# Substitutions in a nanobody against a Micrococcales protein

The target is a Micrococcales protein containing a mycothiol-dependent maleylpyruvate isomerase metal-binding domain. Its site brings together the N-terminus, a helix and loop in mid-chain, and helices and loops near the C-terminus. All structures and binding effects described here are computed, not measured.

Target sequence: MPYPCTVPLEESRPAFLEELACFHDAAQTLDDHTLLGPSHAHGWSRLDCLVHVRMGLQELLAGIPARVTAPPDTDAASYWAAWETTADSDPVPGILMTRRTASAYSRPRHALEHLGHVTAGLQHAVRDMPDTAVLFQGHVLSAGDLLATWAVELVVHHHDLHTAAPTTPPAPAAVVIGRRTVEALHENLPPTNDDLSLVLAGFGRRL

Starting nanobody: DVQLVESGGGLVQPGGSLRLSCAASESISRFISMAWYRQGPGEQRELVAVIFSGGVAFYADSVKGRFTISRDNAKNMVYLLMSNLRPEDTAVYYCNRRRNDPWGQGTQVTVSS

In silico complex, binder last:
Amino acid sequence: MPYPCTVPLEESRPAFLEELACFHDAAQTLDDHTLLGPSHAHGWSRLDCLVHVRMGLQELLAGIPARVTAPPDTDAASYWAAWETTADSDPVPGILMTRRTASAYSRPRHALEHLGHVTAGLQHAVRDMPDTAVLFQGHVLSAGDLLATWAVELVVHHHDLHTAAPTTPPAPAAVVIGRRTVEALHENLPPTNDDLSLVLAGFGRRL
Amino acid sequence: DVQLVESGGGLVQPGGSLRLSCAASESISRFISMAWYRQGPGEQRELVAVIFSGGVAFYADSVKGRFTISRDNAKNMVYLLMSNLRPEDTAVYYCNRRRNDPWGQGTQVTVSS
């Protein structure tokens, strides 16, 4: 069981919004040809990765209004620990589903335009989000912890989308949240001053 | 409950090498990380090395350059290759994945001339 990891909304809201903007700006530099190339995520092109992120951000946007009065049963670390115990080991159907979805665009840059519309809507929804728990993916999360988990998700896929250094790096405030998440998942980590490397390692990425 | 069984310890002279093994009762491919710890006589248990699911490893300063952690997901094994052993490496060595998981029996490493 991880250490408790509770992120207040006043911290995670700006961190999430900054990373959302950084992710979007970095993605917008990718042209059609580049988007058809490989990502750091096994089995995914950069376009597949982009579409995966867009679908997840739409799920978040649809979930924000699902406010509940029940006390949170999941925090920013236990969300990821629960995934470890319940995740299915076969990635192939998900890879193929994402690839089929990505192929529905007549050009890769239309996926960038779609991401832009979702990003704009989500920026408004998150700025206005009350500090109230939500039911999300079967979990009751505080608003702060919900945005903290998505800040981490964006940081990791920021890496996956760019095989070379991105023009806009991940937002430092989101990387700090990611570091706190990995530290809560593990009891005794060696010291390191490279927060992004630790975050990526903690979420299974090669460096 | 995952069970972890350590082996490969023994008596070795300074400068020698050993390879410790950690056998898991369940698939390790989904574990975020696996770690080796050690506890010397009269000391607290300390982290030696961590390997994450993507293969990235981190080490305590006292063992950097001498020890190598690795994982073989196909065999459900984690290893600690120890080189250039010193008397201060004498300890019971344990593997673990999370702080709240039960600790195994460990494997004794003794480095003496």
């Amino acid at each position: 069981m991880p250490y408790p990891c509770t992120v207040p909304l006043e911290e995670s809201r700006p961190a999430f919004l900054e990373e959302l903007a950084c992710f979007h700006d970095a993605a917008q530099t990718l042209d059609d040809h580049t988007l058809l190339g490989p990502s750091h995520a096994h089995g995914w092109s950069r376009l597949d990765c982009l579409v995966h992120v867009r679908m997840g951000l739409q799920e978040l946007l649809a979930g924000i209004p699902a406010r509940v009065t029940a006390p949170p049963d999941t925090d920013a670390a236990s969300y990821w620990a629960a995934w470890e115990t319940t995740a299915d080991s076969d990635p192939v159907p998900g890879i193929l589903m994402t690839r089929r979805t990505a192929s529905a665009y007549s050009r890769p840059r239309h996926a960038l335009e779609h991401l832009g519309h979702v990003t704009a809507g989500l920026q408004h929804a998150v700025r206005d989000m009350p500090d109230t728990a939500v039911l999300f993916q079967g979990h009751v999360l505080s608003a702060g912890d919900l945005l903290a988990t998505w800040a981490v998700e964006l940081v990791v896929h920021h890496h996956d989308l760019h095989t070379a250094a991105p023009t806009t790096p991940p937002a430092p405030a989101a990387v700090v949240i990611g570091r706190r998440t990995v530290e809560a998942l593990h009891e005794n980590l060696p010291p390191t001053n490279d927060d992004l490397s630790l975050v990526l390692a903690g979420f299974g990425r090669r460096l | 409950d995952v069970q972890l069984v350590e082996s490969g310890g023994g008596l070795v002279q300074p400068g020698g090498s050993l390879r410790l093994s950690c056998a898991a009762s369940e698939s390790i491919s989904r574990f975020i990380s696996m770690a080796w710890y050690r506890q010397g006589p009269g000391e607290q248990r300390e982290l030696v090395a961590v390997i994450f699911s993507g293969g990235v490893a981190f080490y305590a300063d006292s063992v950097k350059g001498r020890f190598t952690i690795s994982r073989d997901n196909a065999k459900n094994m984690v290893y600690l290759l120890m080189s250039n052993l010193r008397p201060e490496d004498t300890a019971v060595y344990y593997c673990n994945r999370r702080r709240n998981d039960p600790w195994g029996q460990g494997t004794q490493v003794t480095v003496s001339s």

Numbering is sequential along each chain and follows no antibody scheme. Initially, the binder's CDR1 meets target E84 and H186, CDR2 covers target P190 and A201, and CDR3 reaches target M1, Y3, E84 and E187. Each round alters the template, meaning the best design so far.

## Round 1: R99E

R99E produces weaker predicted binding. In CDR3, R99 hydrogen-bonds to target Y3 and lies against target E187, whereas the variant cannot be placed reliably. Repulsion between the new carboxylate and E187 is a plausible cause. The template keeps R99.

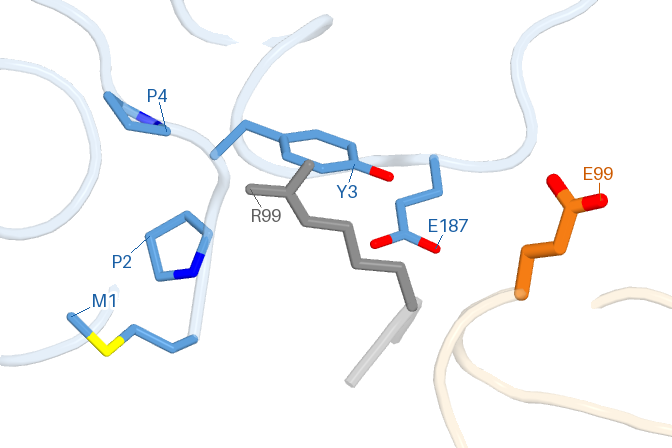
R99E near target Y3 and E187, with the old side chain gray, the new one orange and target residues blue. These views use one predicted model apiece and draw its polar contacts as dashes; the description keeps to bonds found in a majority of the models.

## Round 2: I32F

Computationally, the binder carrying I32F binds comparably to the template. This CDR1 residue keeps its backbone hydrogen bond to target E84 and trades contact with target H186 and G202 for the aromatic W80 and F203. Binder R97 gains a salt bridge to target E84, while binder R99 loses its hydrogen bond to target Y3. Gains and losses may cancel, and I32 stays.

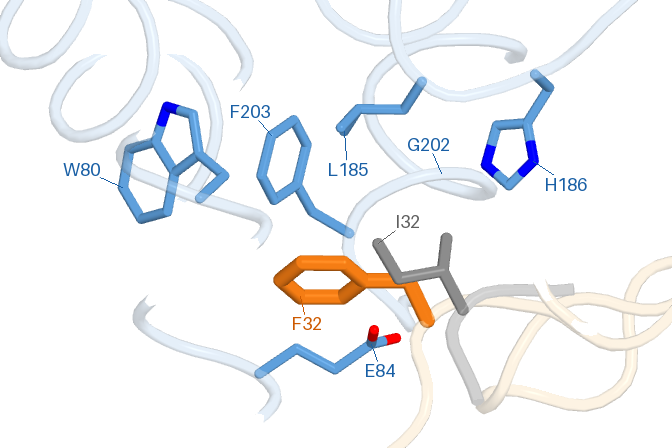
I32F among target W80, E84, H186 and F203.

## Round 3: F58V

If F58V is applied, predicted binding goes down. The CDR2 ring spans target P190, T192, L198 and A201, and with valine no dependable arrangement emerges. Valine is probably too short to cover this largely nonpolar patch. F58 is retained.

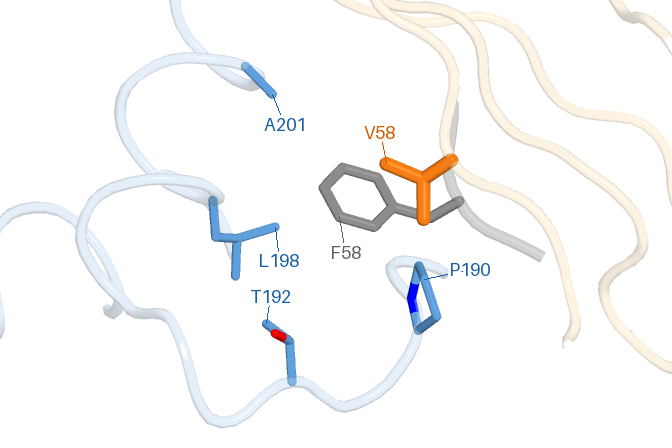
F58V beside target P190, T192, L198 and A201.

## Round 4: I32T

Once I32T is introduced, the nanobody becomes a much tighter predicted binder. Where I32 met target E84, H186 and G202, the smaller, polar T32 only grazes H186, and the binder shifts. Binder F31 now meets target W80 and E84, and binder R30 gains a backbone hydrogen bond to E84. Binder F58 leaves target L198 and A201, and binder R98 loses its salt bridge to target E84. The benefit seems to come from resettling CDR1 more than from threonine's own contact. This design becomes the template.

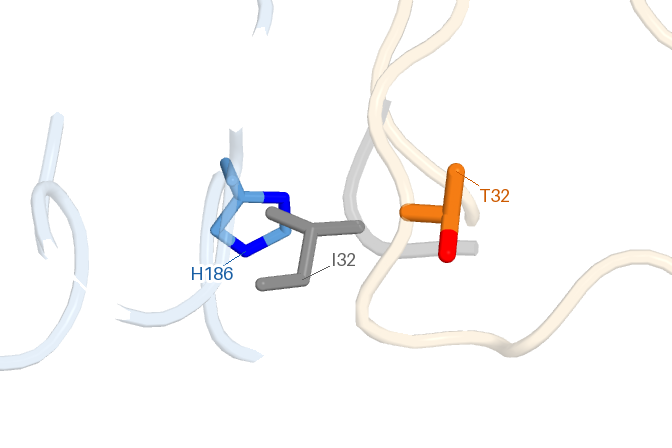
I32T near target H186, with the old binder laid onto the new pose.

## Round 5: V56F

What V56F produces is weaker modelled binding. In CDR2, valine touches target A201, R206 and L207, and phenylalanine gives up R206. Binder F52 gains target L189, but binder R30 and F31 lose interactions with target E84, suggesting that the added bulk disturbs the seating of CDR1. The template is unchanged.

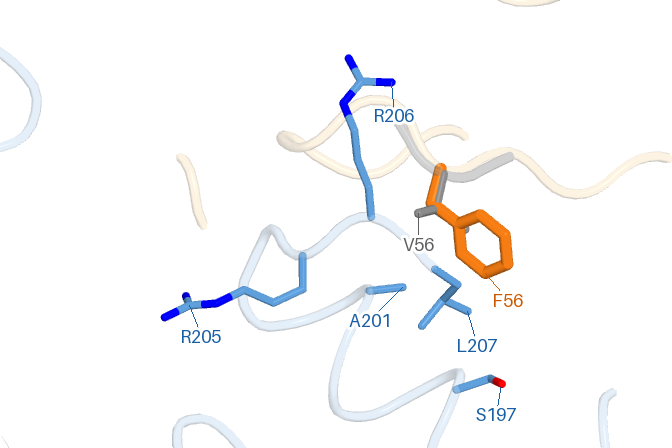
V56F beside target A201, R206 and L207.

## Round 6: S33L+R98T+R99N

Computationally, the binder carrying S33L+R98T+R99N compares unfavorably with the template. Previously, S33 in CDR1 hydrogen-bonds to target H186 and N188, while the CDR3 arginines engage target E187 and Y3. The variant docks differently, with binder L33 at target E18 and A21, T98 at target C22 and N99 at target P172. Losing several polar interactions may dislodge it, but no single substitution can be blamed. None is kept.

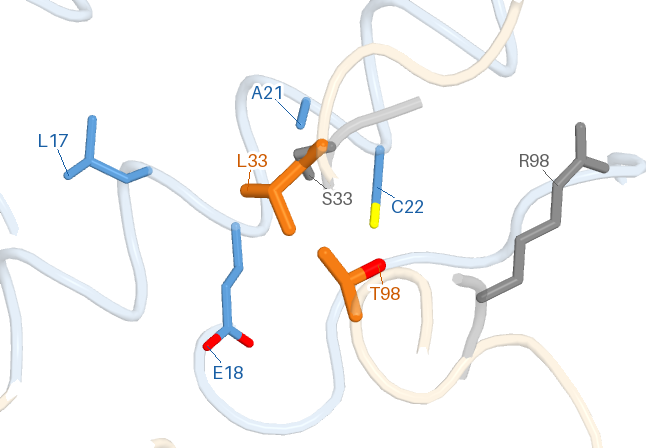
S33L and R98T near target E18, A21 and C22, with the old binder laid onto the new pose.

## Round 7: F31Y+S33E+R99L

If F31Y+S33E+R99L is applied, binding is expected to fall. In CDR1, F31 rests against target W80, E84, L185 and F203, whereas Y31 finds no lasting contact, perhaps because its hydroxyl suits that mostly nonpolar spot poorly. Binder E33 hydrogen-bonds along target H186 to N188, but binder L99 loses target Y3 and binder N96 loses its bonds to target N188. The effects cannot be separated, and the template stands.

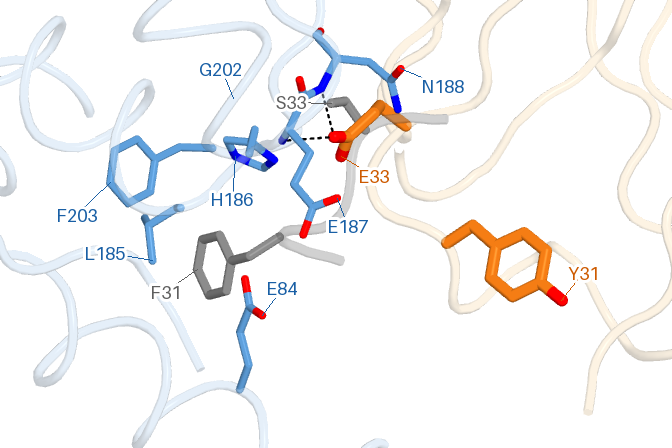
F31Y and S33E near target E84, H186, N188 and F203.

## Round 8: V50I

Once V50I is introduced, the nanobody becomes a weaker predicted binder. This CDR2 residue keeps target N188 and P190 and adds L189, while binder F58 loses target T192. These small changes do not clearly explain the decline. V50 remains.

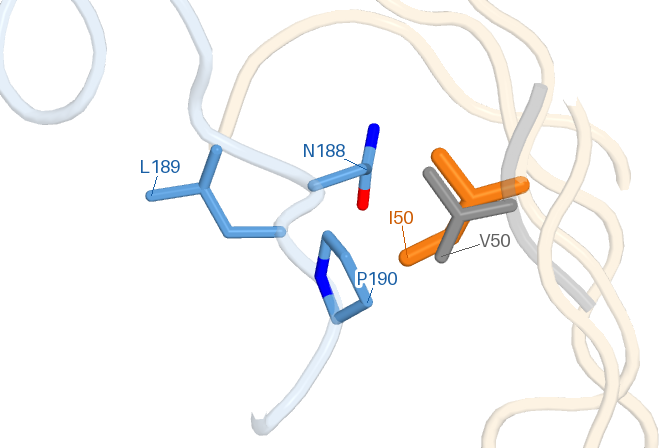
V50I beside target N188, L189 and P190.

## Round 9: T32F+S33E+V56F

T32F+S33E+V56F produces tighter predicted binding. The binder shifts, and where T32 only brushed target H186, F32 nestles among target W80, W83, E84, L185, H186 and F203, taking over W80 and L185 from binder F31. Binder E33 works the same target loop as serine did, now hydrogen-bonding to the backbone of E187 and N188 and to the N188 side chain. Binder F56 keeps target A201 and exchanges target R206 and L207 for P190.

Neither phenylalanine helped alone, and E33 appeared in an unfavorable combination, so the gain probably depends on context. All three enter the template.

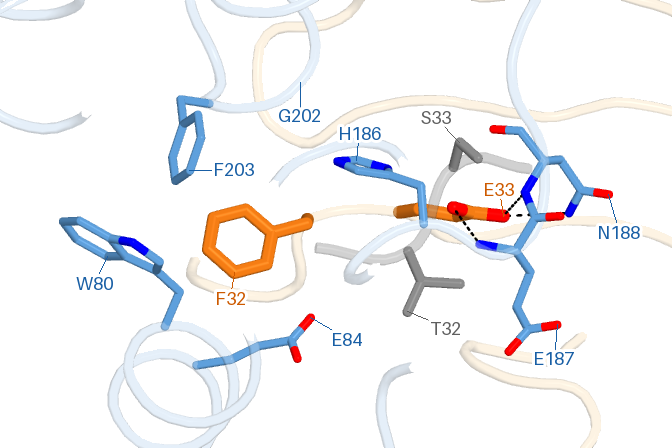
T32F and S33E among target W80, E84, H186, N188 and F203.

## Round 10: E33D

Computationally, the binder carrying E33D binds far less well than the template. Aspartate hydrogen-bonds to target H186 but lacks glutamate's bonds to target E187 and N188. Binder F32 also loses target W83, and binder R97 its salt bridge to target E84. Since charge is conserved, the shorter reach is the likely cause. E33 stays.

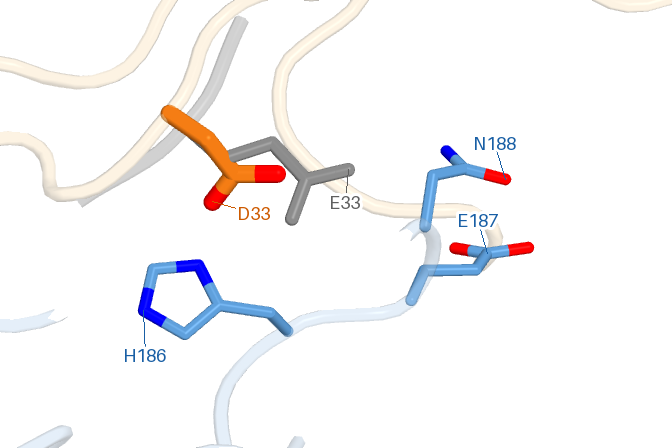
E33D beside target H186, E187 and N188.

## Round 11: R98T

If R98T is applied, predicted binding drops sharply. In this template, CDR3's R98 forms a salt bridge with target E84, hydrogen-bonds to the backbone of target L185 and lies along target M1, P2 and E187. The variant has no reliable placement, presumably because threonine supplies neither the length nor the charge. R98 is retained.

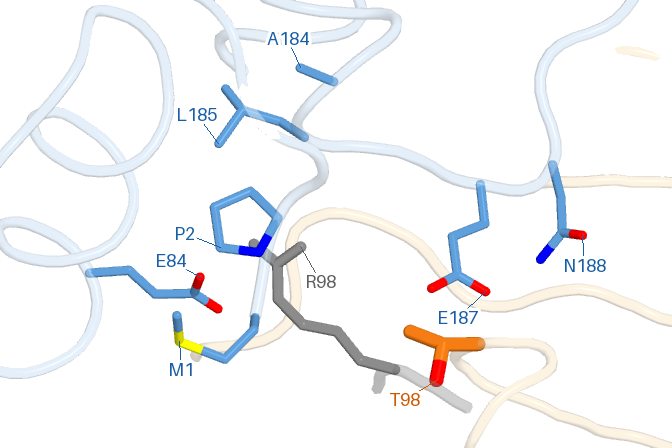
R98T near target M1, E84, L185 and E187.

## Round 12: R30M

Once R30M is introduced, the nanobody is predicted to bind neither more tightly nor more weakly. In CDR1, arginine touches target W83, E84 and S89 and hydrogen-bonds to the W83 backbone. Methionine touches target E84 and A87, and binder F32 loses target W83. The arginine's hydrogen bond thus appears dispensable, though the template keeps R30.

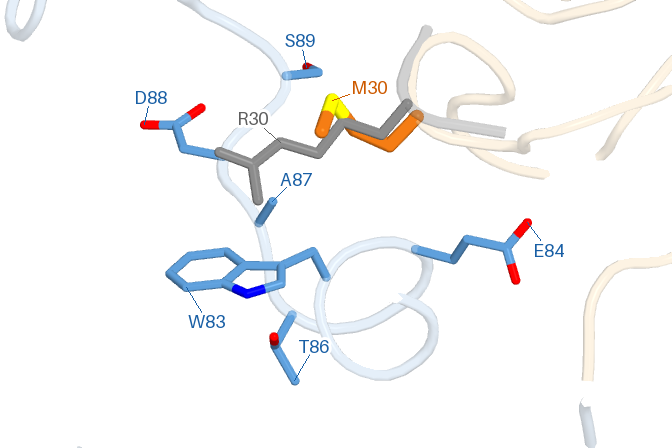
R30M beside target W83, E84, A87 and S89.

## Round 13: D101S

What D101S produces is much weaker modelled binding. Neither residue at this CDR3 position contacts the target consistently, so direct contacts offer no explanation. The binder shifts, its R30 leaving target W83 and E84 and its F32 gaining target G202 and G204. Aspartate may help shape the arginine-rich CDR3 from within. D101 stays.

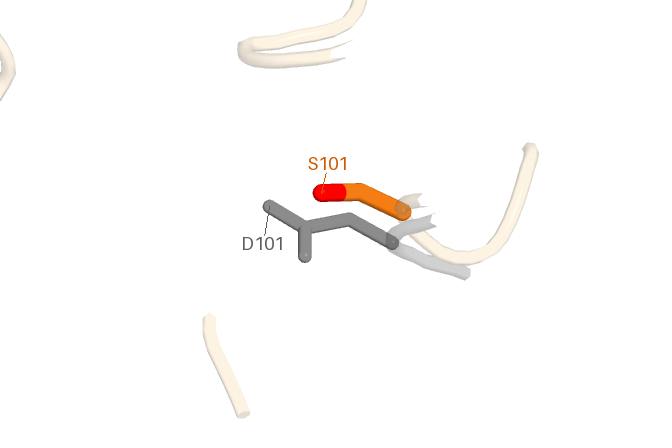
D101S, with the old binder laid onto the new pose and no target residue near enough to draw.

## Round 14: F56L

Computationally, the binder carrying F56L compares favorably with the template. Leucine in CDR2 keeps target P190 and gives up A201. Elsewhere, binder E33 adds close contact with target N188, and binder R99 gains a salt bridge to target E187. The smaller side chain may let these polar groups settle better. L56 joins the template.

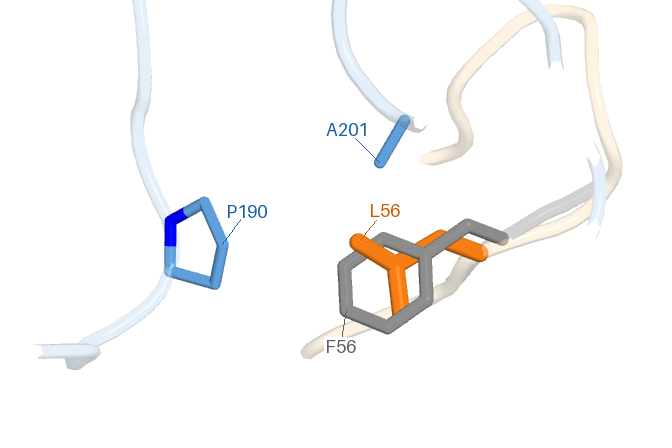
F56L beside target P190 and A201.

## Round 15: R98L

If R98L is applied, binding is expected to fall steeply. Binder R98 links target E84 and the L185 backbone while touching target M1 and E187, and with leucine no trustworthy complex emerges. As with threonine, the loss of a long, charged hydrogen-bond donor is the likely cause. R98 remains.

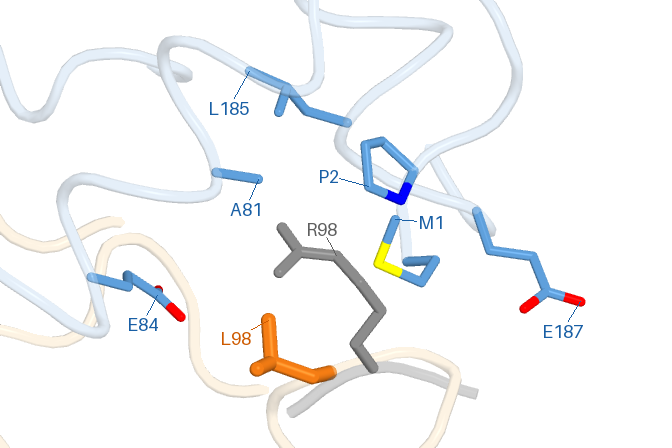
R98L near target M1, E84, L185 and E187.

## The resulting design: I32F+S33E+V56L

The best design is that of round 14, predicted to bind far better than the starting nanobody through a confidently modelled interface.

Final sequence: DVQLVESGGGLVQPGGSLRLSCAASESISRFFEMAWYRQGPGEQRELVAVIFSGGLAFYADSVKGRFTISRDNAKNMVYLLMSNLRPEDTAVYYCNRRRNDPWGQGTQVTVSS

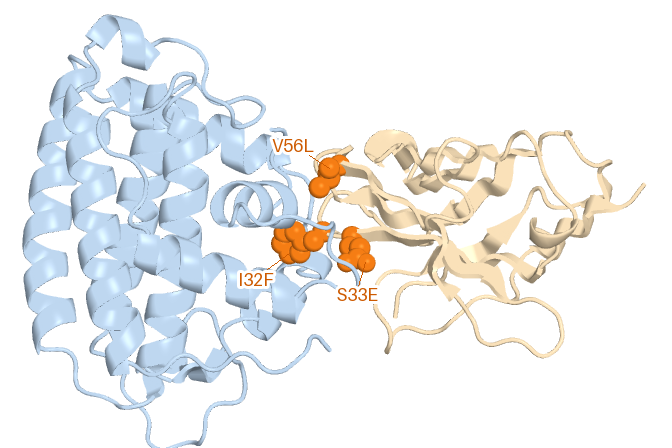
The final complex, with the target pale blue, the binder pale orange and the side chains of I32F+S33E+V56L as orange spheres.

## What the target wants from a binder

In CDR1, the predictions favor an aromatic ring against target W80, L185 and F203, supplied by binder F32 in the final pose and F31 in an earlier one. Beside F32, they favor glutamate at position 33, long enough to reach the backbone of target E187 and N188.

In CDR3, they favor arginines facing the acidic target residues E84 and E187. Binder R98 has the strongest support, with R97 and R99 adding salt bridges. Binder D101 is worth keeping despite its lack of steady contact.

In CDR2, they favor well-sized nonpolar side chains around target N188 to P190: valine at 50, leucine at 56 and phenylalanine at 58, alongside the unvaried F52.

Binder position 30 tolerates methionine. The predictions disfavor aspartate at 33, threonine or leucine at 98, glutamate at 99, serine at 101, isoleucine at 50, valine at 58 and, in both direct comparisons, phenylalanine at 56. Because the binder can shift as a whole, each preference is most dependable in the setting where it was tried.